Changing an antibody against a DUF1476 family protein from Tropicimonas

The antibody fragment covered a largely helical surface of its target, a DUF1476 family protein from Tropicimonas, where acidic and basic side chains lay among hydrophobic patches. All structures and binding outcomes described here were computed, and none was measured.

Target sequence: MSLNDFNQAAHLERSKMALFKHRQKSIEAKFARDEELEFQVRIRSLRFVASWAALLKGDPENGVDRLVERLIREHMRAPGDDSAIAILQEHLGDLADESLLRRKLDEFLQDARAVVLYDKAG

Starting antibody: VH: EVHLVESGGGLVQPGRSLRLSCAASGFTLEFYDMHWVRQAPGKGLEWVSDIEDLSDDTGYADSVKGRFTVSRDNAKNSLYLQMNSLRGEDTAIYYCAKQSSISYFFLGYGLDVWGQGTTVTVSS VL: DIQMTQSPILLSASVGDRVTITCRASQSIGLSLNWYQQRTNGSPRLLIYAASRLFSGVPSRFSGSGSGTDFTLTINSLQPDDEADYYCQQQAGRRRPTFGAGTRLEIK

Predicted structure:
């Protein structure tokens, strides 16, 4: 999958989530302040950013697993964006600066929240 | 480099129990959705159960709900399927399978690692 | 529950042929469709993910297409080692993946 194909797939899926928007807000109220939900959302967002980073760098598919495990392990040791930024900077080098990485992490966190809430509704 | 090995299959009488194991090598099992998939003799693949990464959330096919329990032991890097009240229709090869880490939204990348399977025969 | 209808059930073809296997979902699954190969006495092997993406190590004569409800696996220039059962599988979200009933490909 090329990065352009990835971006097109993301656009289609975000459009699908827009149709879910009213149901999503009702479900968010039901699960407000659920610490397990927030953990699931964060973990899913780390998978999204790892997948994006692998496409940007041209990694083989098995390399995504290793990046995901590393991101998850560091998040569990030191929660927050700083550990993810450090790993992604090391992985991507000049392909992405910190500003881009922070924007992508926020974007994927919102995407992950939509997906996790959609799964809970079904 | 990465692989899954199932064990614990055998010949059992209807109504009895059996516990299957799946040992993972080359990756940390708890970070992935893991699945049990079975195949009856001469038949196709049937999804049986899953367990979510880093979670106690599990799912079951209607045909096994209430009788089968999936679990994992992170210290042993292993997945288990406890099968109770076995029936003739449970006769199958049982595979464990790992979900790919590549994921964006609902765009799943399939089950990228499978074991060789373990055979369960339920016969009078 | 998403039903996957796969056709044909049995396909017989010769080395060098181009063959097509189809899979239909009972409701839209977007691009969340995978294809697996299972040779006699073997375990399933992922061929195609996200409807059209070739998994690493899979020969380029395999291709996938489709979106929504209708999907196709194509094998160009059929080889003897392609004799196998082929399964489509939906995975829209993380819930309850379901498989098609399978297509047996026999090489004459």
């Amino acid at each position: 999958m090329s990065l352009n194909d990835f971006n097109q797939a993301a656009h289609l899926e975000r459009s699908k989530m827009a149709l879910f928007k009213h149901r999503q807000k009702s479900i968010e109220a039901k699960f407000a302040r659920d610490e397990e939900l927030e953990f699931q959302v964060r973990i899913r967002s780390l998978r999204f950013v790892a997948s994006w980073a692998a496409l940007l760098k041209g990694d083989p598919e098995n390399g995504v697993d290793r990046l995901v495990e590393r991101l998850i392990r560091e998040h569990m040791r030191a929660p927050g964006d700083d550990s993810a930024i450090a790993i992604l900077q090391e992985h991507l080098g000049d392909l992405a600066d910190e500003s881009l990485l922070r924007r992508k992490l926020d974007e994927f966190l919102q995407d992950a929240r939509a997906v996790v809430l959609y799964d809970k509704a079904g | 480099e990465v692989h899954l090995v199932e064990s614990g299959g055998g010949l059992v009488q209807p109504g009895r129990s059996l516990r299957l194991s799946c040992a993972a090598s080359g990756f940390t099992l708890e970070f992935y959705d893991m699945h049990w998939v079975r195949q009856a003799p001469g038949k196709g693949l049937e999804w049986v159960s899953d367990i979510e990464d880093l979670s106690d959330d599990t799912g079951y096919a209607d045909s096994v709900k209430g009788r089968f329990t999936v679990s994992r032991d992170n210290a042993k890097n292993s997945l288990y399927l406890q099968m109770n009240s076995l029936r003739g229709e449970d006769t199958a090869i049982y595979y464990c399978a790992k979900q790919s880490s590549i994921s964006y939204f609902f765009l799943g990348y399939g089950l990228d690692v499978w074991g060789q399977g373990t055979t369960v025969t339920v016969s009078s | 529950d998403i039903q996957m209808t796969q056709s044909p059930i049995l396909l017989s073809a010769s080395v060098g042929d181009r063959v097509t296997i189809t899979c239909r979902a009972s409701q839209s699954i977007g691009l969340s469709l995978n294809w697996y190969q299972q040779r006699t006495n073997g375990s399933p092997r992922l061929l195609i993910y996200a409807a059209s993406r070739l998994f690493s190590g899979v020969p380029s004569r395999f291709s996938g297409s489709g979106s929504g409800t209708d999907f196709t696996l194509t094998i160009n220039s059929l080889q003897p080692d392609d004799e196998a059962d082929y399964y489509c599988q939906q995975q829209a979200g993380r819930r309850r993946p379901t498989f098609g009933a399978g297509t047996r490909l026999e090489i004459k």

Antibody residues carry H: for the heavy chain or L: for the light chain and are numbered sequentially along each chain. Target residues have no prefix. Each trial was built on the running best and compared with it, beginning with the starting design.

The first trial, L:L31I, left predicted binding unchanged. This leucine in CDR-L1 had no steady contact with the target, and isoleucine only grazed A9. Rearranging a hydrophobic side chain at the rim apparently mattered little, and the change was dropped.

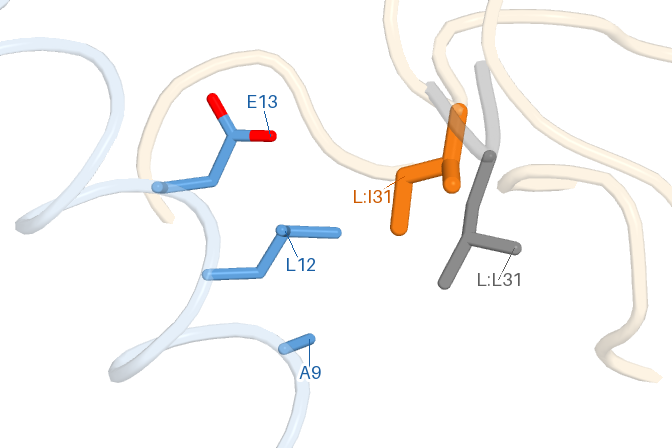
L:L31I is shown near target A9, L12 and E13, with the old side chain gray, the new one orange and target residues blue. Dashes in these pictures mark polar contacts in a single prediction; the description keeps to bonds found in a majority of the models.

With H:F106P, in CDR-H3, predicted binding was also unchanged. Phenylalanine had rested against K16, M17, V115 and Y118, whereas proline lay against A9, A10 and E13. Hydrogen bonds from H:Y104 to D111 and from the L:S56 backbone to E61 disappeared. The new packing may have offset these losses, but proline was not kept.

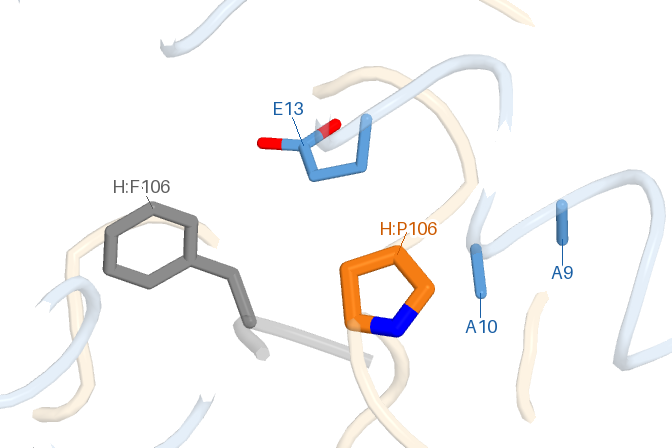
H:F106P is shown with target A9, A10 and E13, the old binder laid onto the new pose.

L:F55R improved predicted binding. In CDR-L2, phenylalanine had packed against E61, and arginine formed a salt bridge with it instead. A positive group probably suited this acidic neighbor better than a nonpolar ring, and the design became the running best.

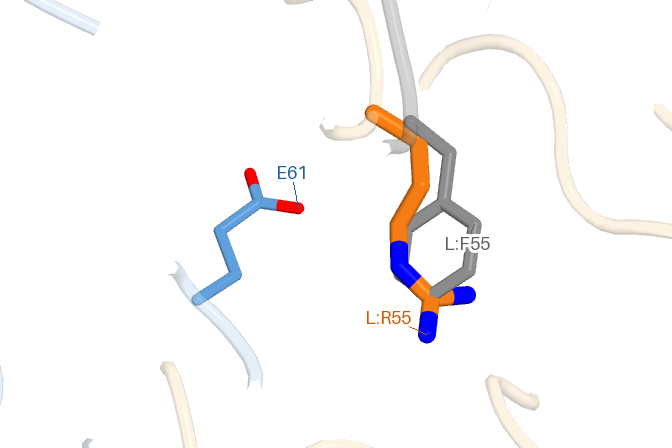
L:F55R is shown beside target E61.

Next came L:A92Y, which made no difference to predicted binding. The CDR-L3 alanine had no lasting contact, while tyrosine reached far enough to hydrogen bond with E13. An exposed hydrogen bond competes with water, which may explain the lack of benefit. Alanine stayed.

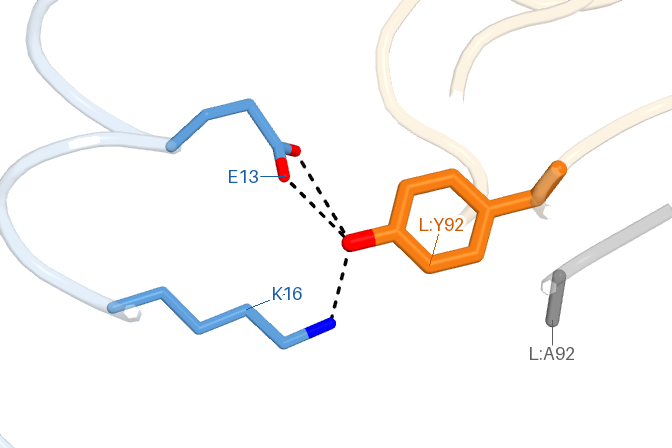
L:A92Y is shown with target E13 and K16.

H:Y32R reduced predicted binding. The CDR-H1 tyrosine had packed against D65 and E69 and hydrogen bonded to E69. Arginine formed salt bridges with both and a hydrogen bond to the D65 backbone. Elsewhere, H:E52 and H:D53 paired with R44, but H:E52 also approached the like-charged D119, and L:R55 lost its bridge to E61. The extra ion pairs may not have made up for the ring's packing, and tyrosine was retained.

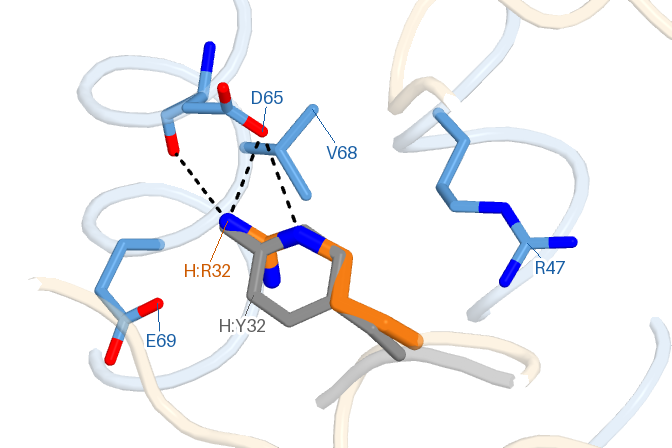
H:Y32R is shown among target R47, D65, V68 and E69.

Predicted binding held steady with H:F106L. Leucine touched the same residues as phenylalanine had: K16, M17, V115 and Y118. Its neighbors H:F105 and H:L107 picked up packing, while the L:R55 salt bridge was lost. Together with the proline result, this suggested that the position did not need an aromatic ring. The running best stood.

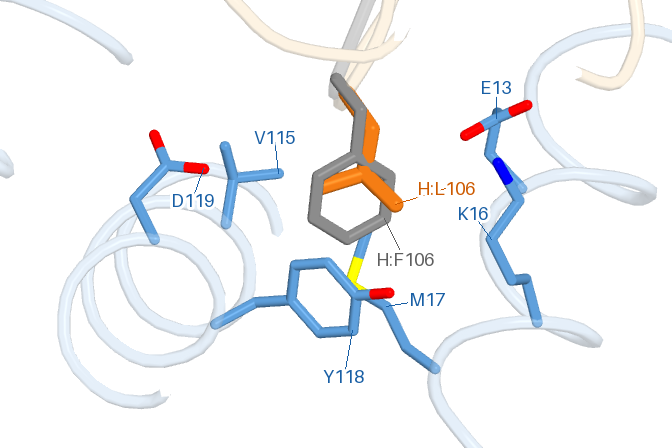
H:F106L is shown with target E13, K16, M17, V115, Y118 and D119.

H:S103A likewise left predicted binding unchanged. Both serine and alanine at this CDR-H3 position packed against F48 and hydrogen bonded to S51 through the backbone. Neither contact required the serine hydroxyl, which probably explains why removing it cost nothing. The change was not adopted.

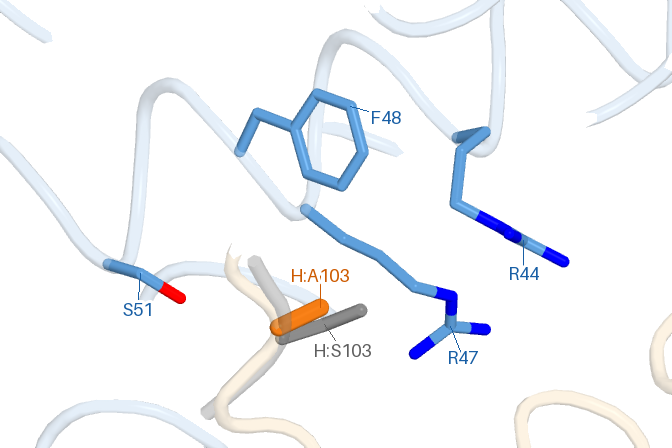
H:S103A is shown near target R44, R47, F48 and S51.

The combination H:E52K/H:Q99E/L:A92Y had no clear effect on predicted binding. The heavy-chain positions, in CDR-H2 and CDR-H3 respectively, had no steady target contact before or after, so their new charges found no partner there. L:Y92 now leaned on Y118, and small gains appeared at Q40 and E61. None of these changes was carried forward.

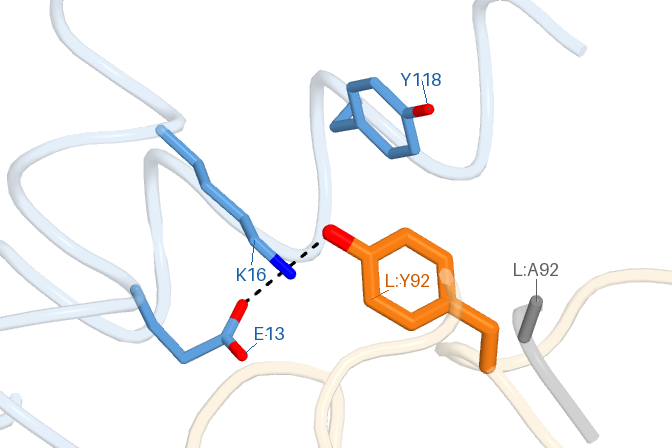
L:A92Y is shown with target E13, K16 and Y118.

With H:D53M/H:S103D/H:F106L, predicted binding improved. In CDR-H2, H:M53 traded the aspartate's salt bridge with R47 for packing against I43 and R47. H:D103 formed salt bridges with both R44 and R47 while keeping the F48 packing and the backbone bond to S51. H:L106 lay against E13 and V115. Nearby, backbone hydrogen bonds were gained to Q40 and D65, while H:T28 and H:F31 lost bonds to E69 and R47.

In effect, a negative charge had moved to where it could reach two arginines, and a nonpolar side chain had taken its old place beside I43. That is a plausible reason for the gain, since H:F106L alone had been neutral, but neither of the other changes was tested separately. All three entered the running best.

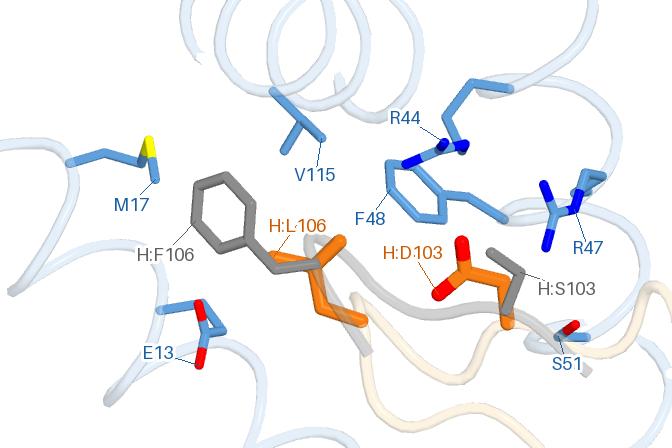
H:S103D and H:F106L are shown with target E13, M17, R44, R47, F48, S51 and V115.

On this new background, L:A92Y again left predicted binding unchanged. Where alanine had made no steady contact, tyrosine hydrogen bonded to E13 and packed against E13 and Y118. Further contacts appeared at Q40 and K16. Why these additions brought no benefit was not evident, and alanine remained.

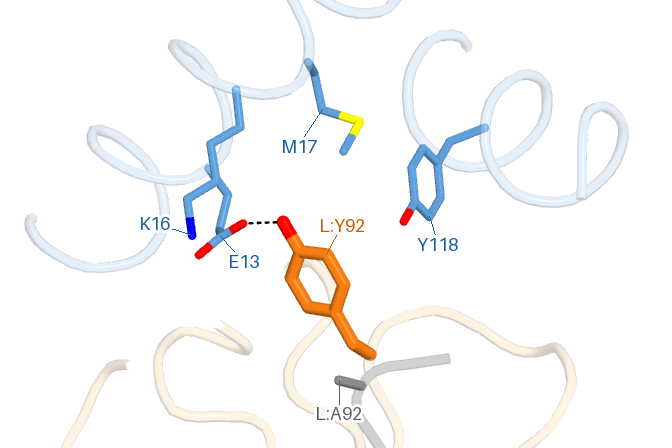
L:A92Y is shown beside target E13, K16, M17 and Y118.

H:S101K sharply reduced predicted binding. This CDR-H3 serine had hydrogen bonded through its backbone to R47 and D65, bonded to D65 through its hydroxyl, and packed against V68. Lysine packed against D65 and V68 and formed a salt bridge with E69, but lost all those hydrogen bonds. A long side chain probably could not sit in this snug polar site without disturbing the backbone, and it was discarded.

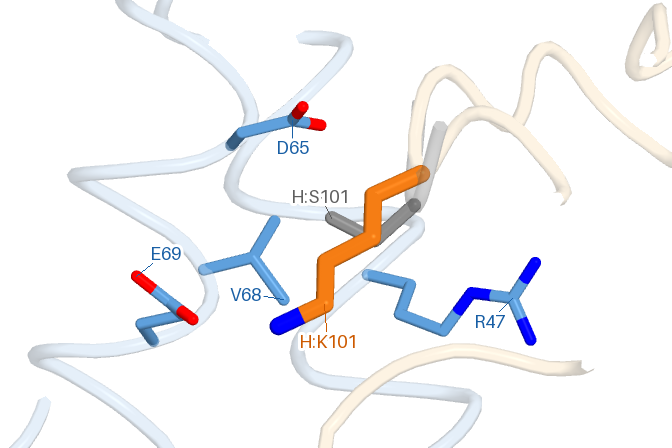
H:S101K is shown among target R47, D65, V68 and E69.

The opposite charge, H:S101E, also reduced predicted binding. Glutamate packed against R47 and formed a salt bridge with it, but serine's hydrogen bonds vanished and the antibody shifted on the target. Despite some new bonds elsewhere, packing on I72 and V64 was lost, as was the bridge from H:D103 to R44. With both charges faring poorly, size and hydrogen-bond geometry seemed more important than ion pairing. Serine stayed.

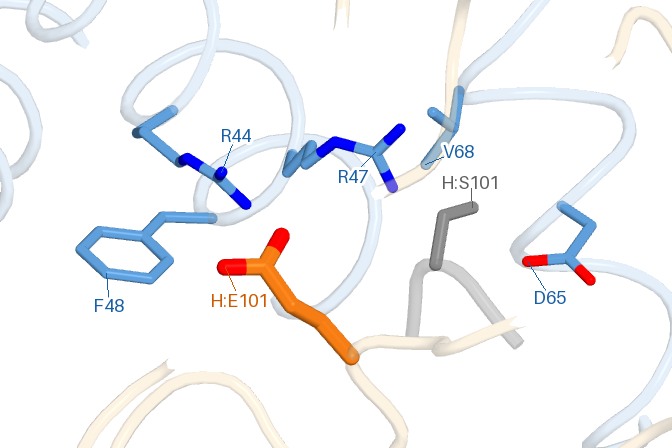
H:S101E is shown with target R44, R47, F48, D65 and V68.

H:S101T improved predicted binding. Threonine preserved the backbone bonds to R47 and D65, the hydroxyl bond to D65 and the contact with V68, and it added packing against R47. Its extra methyl group probably filled a little space without upsetting the polar network. This became the running best.

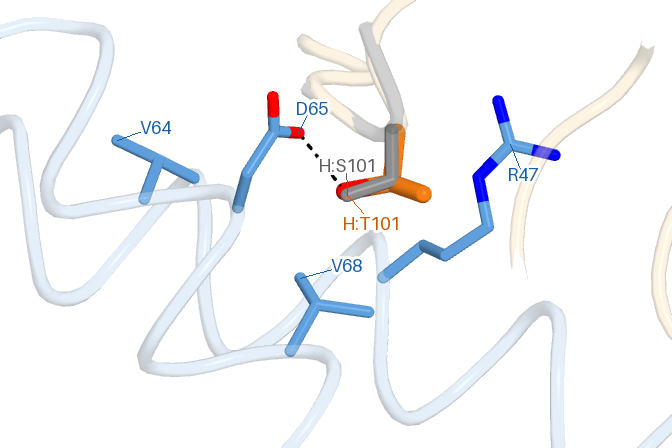
H:S101T is shown with target R47, V64, D65 and V68.

Under H:T28S/H:Y32S/L:Y49I, predicted binding was greatly reduced. In CDR-H1, H:S28 lost threonine's hydrogen bond to R73 and merely brushed E69, while H:S32 gave up the tyrosine's contacts with D65 and E69. In the light-chain framework, L:I49 lost the tyrosine's packing and hydrogen bond with E61. Polar contacts shifted elsewhere too. Removing these anchors together probably caused the drop, though their separate costs were unknown. The set was rejected.

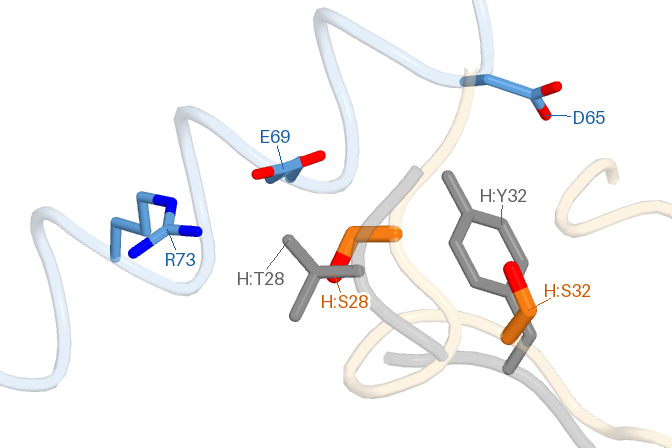
H:Y32S and H:T28S are shown near target D65, E69 and R73.

H:F31Y/H:Y32K/H:T101N reduced predicted binding as well. In CDR-H1, H:Y31 kept phenylalanine's packing against E69, I72 and R73. H:K32 still touched D65 but replaced the ring's contacts with E69 by a salt bridge. H:N101 retained the backbone bonds yet lost the side-chain bond to D65 and the packing on R47. Links to Q40 and K120 also disappeared. The result echoed earlier losses at H:32 and H:101, but no single change could be blamed, and none was kept.

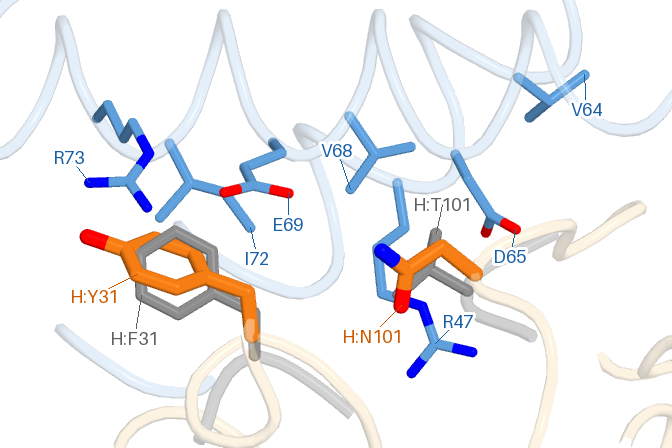
H:T101N and H:F31Y are shown with target R47, V64, D65, V68, E69, I72 and R73.

The best design overall carried H:D53M/H:S101T/H:S103D/H:F106L/L:F55R. Its predicted binding was greatly improved over the start, and its interface was modelled with confidence.

Final antibody: VH: EVHLVESGGGLVQPGRSLRLSCAASGFTLEFYDMHWVRQAPGKGLEWVSDIEMLSDDTGYADSVKGRFTVSRDNAKNSLYLQMNSLRGEDTAIYYCAKQSTIDYFLLGYGLDVWGQGTTVTVSS VL: DIQMTQSPILLSASVGDRVTITCRASQSIGLSLNWYQQRTNGSPRLLIYAASRLRSGVPSRFSGSGSGTDFTLTINSLQPDDEADYYCQQQAGRRRPTFGAGTRLEIK

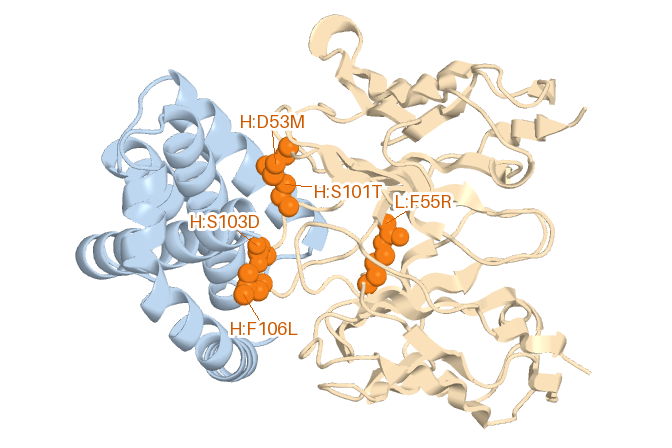
The final complex is shown with the target pale blue, the binder pale orange and the side chains that differ from the start as orange spheres.

Against this target, the predictions favored a CDR-H3 anchored between R47 and D65, with a small hydroxyl-bearing residue at H:101, preferably threonine. They favored aspartate at H:103, facing R44 and R47, in combination with methionine at H:53 against I43. Tyrosine was preferred at H:32, beside D65 and E69. Arginine helped at L:55, although its salt bridge to E61 did not persist in the final model, where L:Y49, L:S56 and H:Y109 hydrogen bonded to that residue.

Much of the packing came from H:F31 and H:L54 around I72 and from H:Y104 and H:F105 around F6, though what each position requires was not isolated. H:106 tolerated different nonpolar side chains, and the changes at L:31 and L:92 offered no gain. The predictions argued against long charged residues at H:101, against giving up the H:32 ring for a positive charge, and against stripping several hydrogen-bonding anchors at once. A new salt bridge was generally a poor trade when it displaced close packing and established hydrogen bonds together.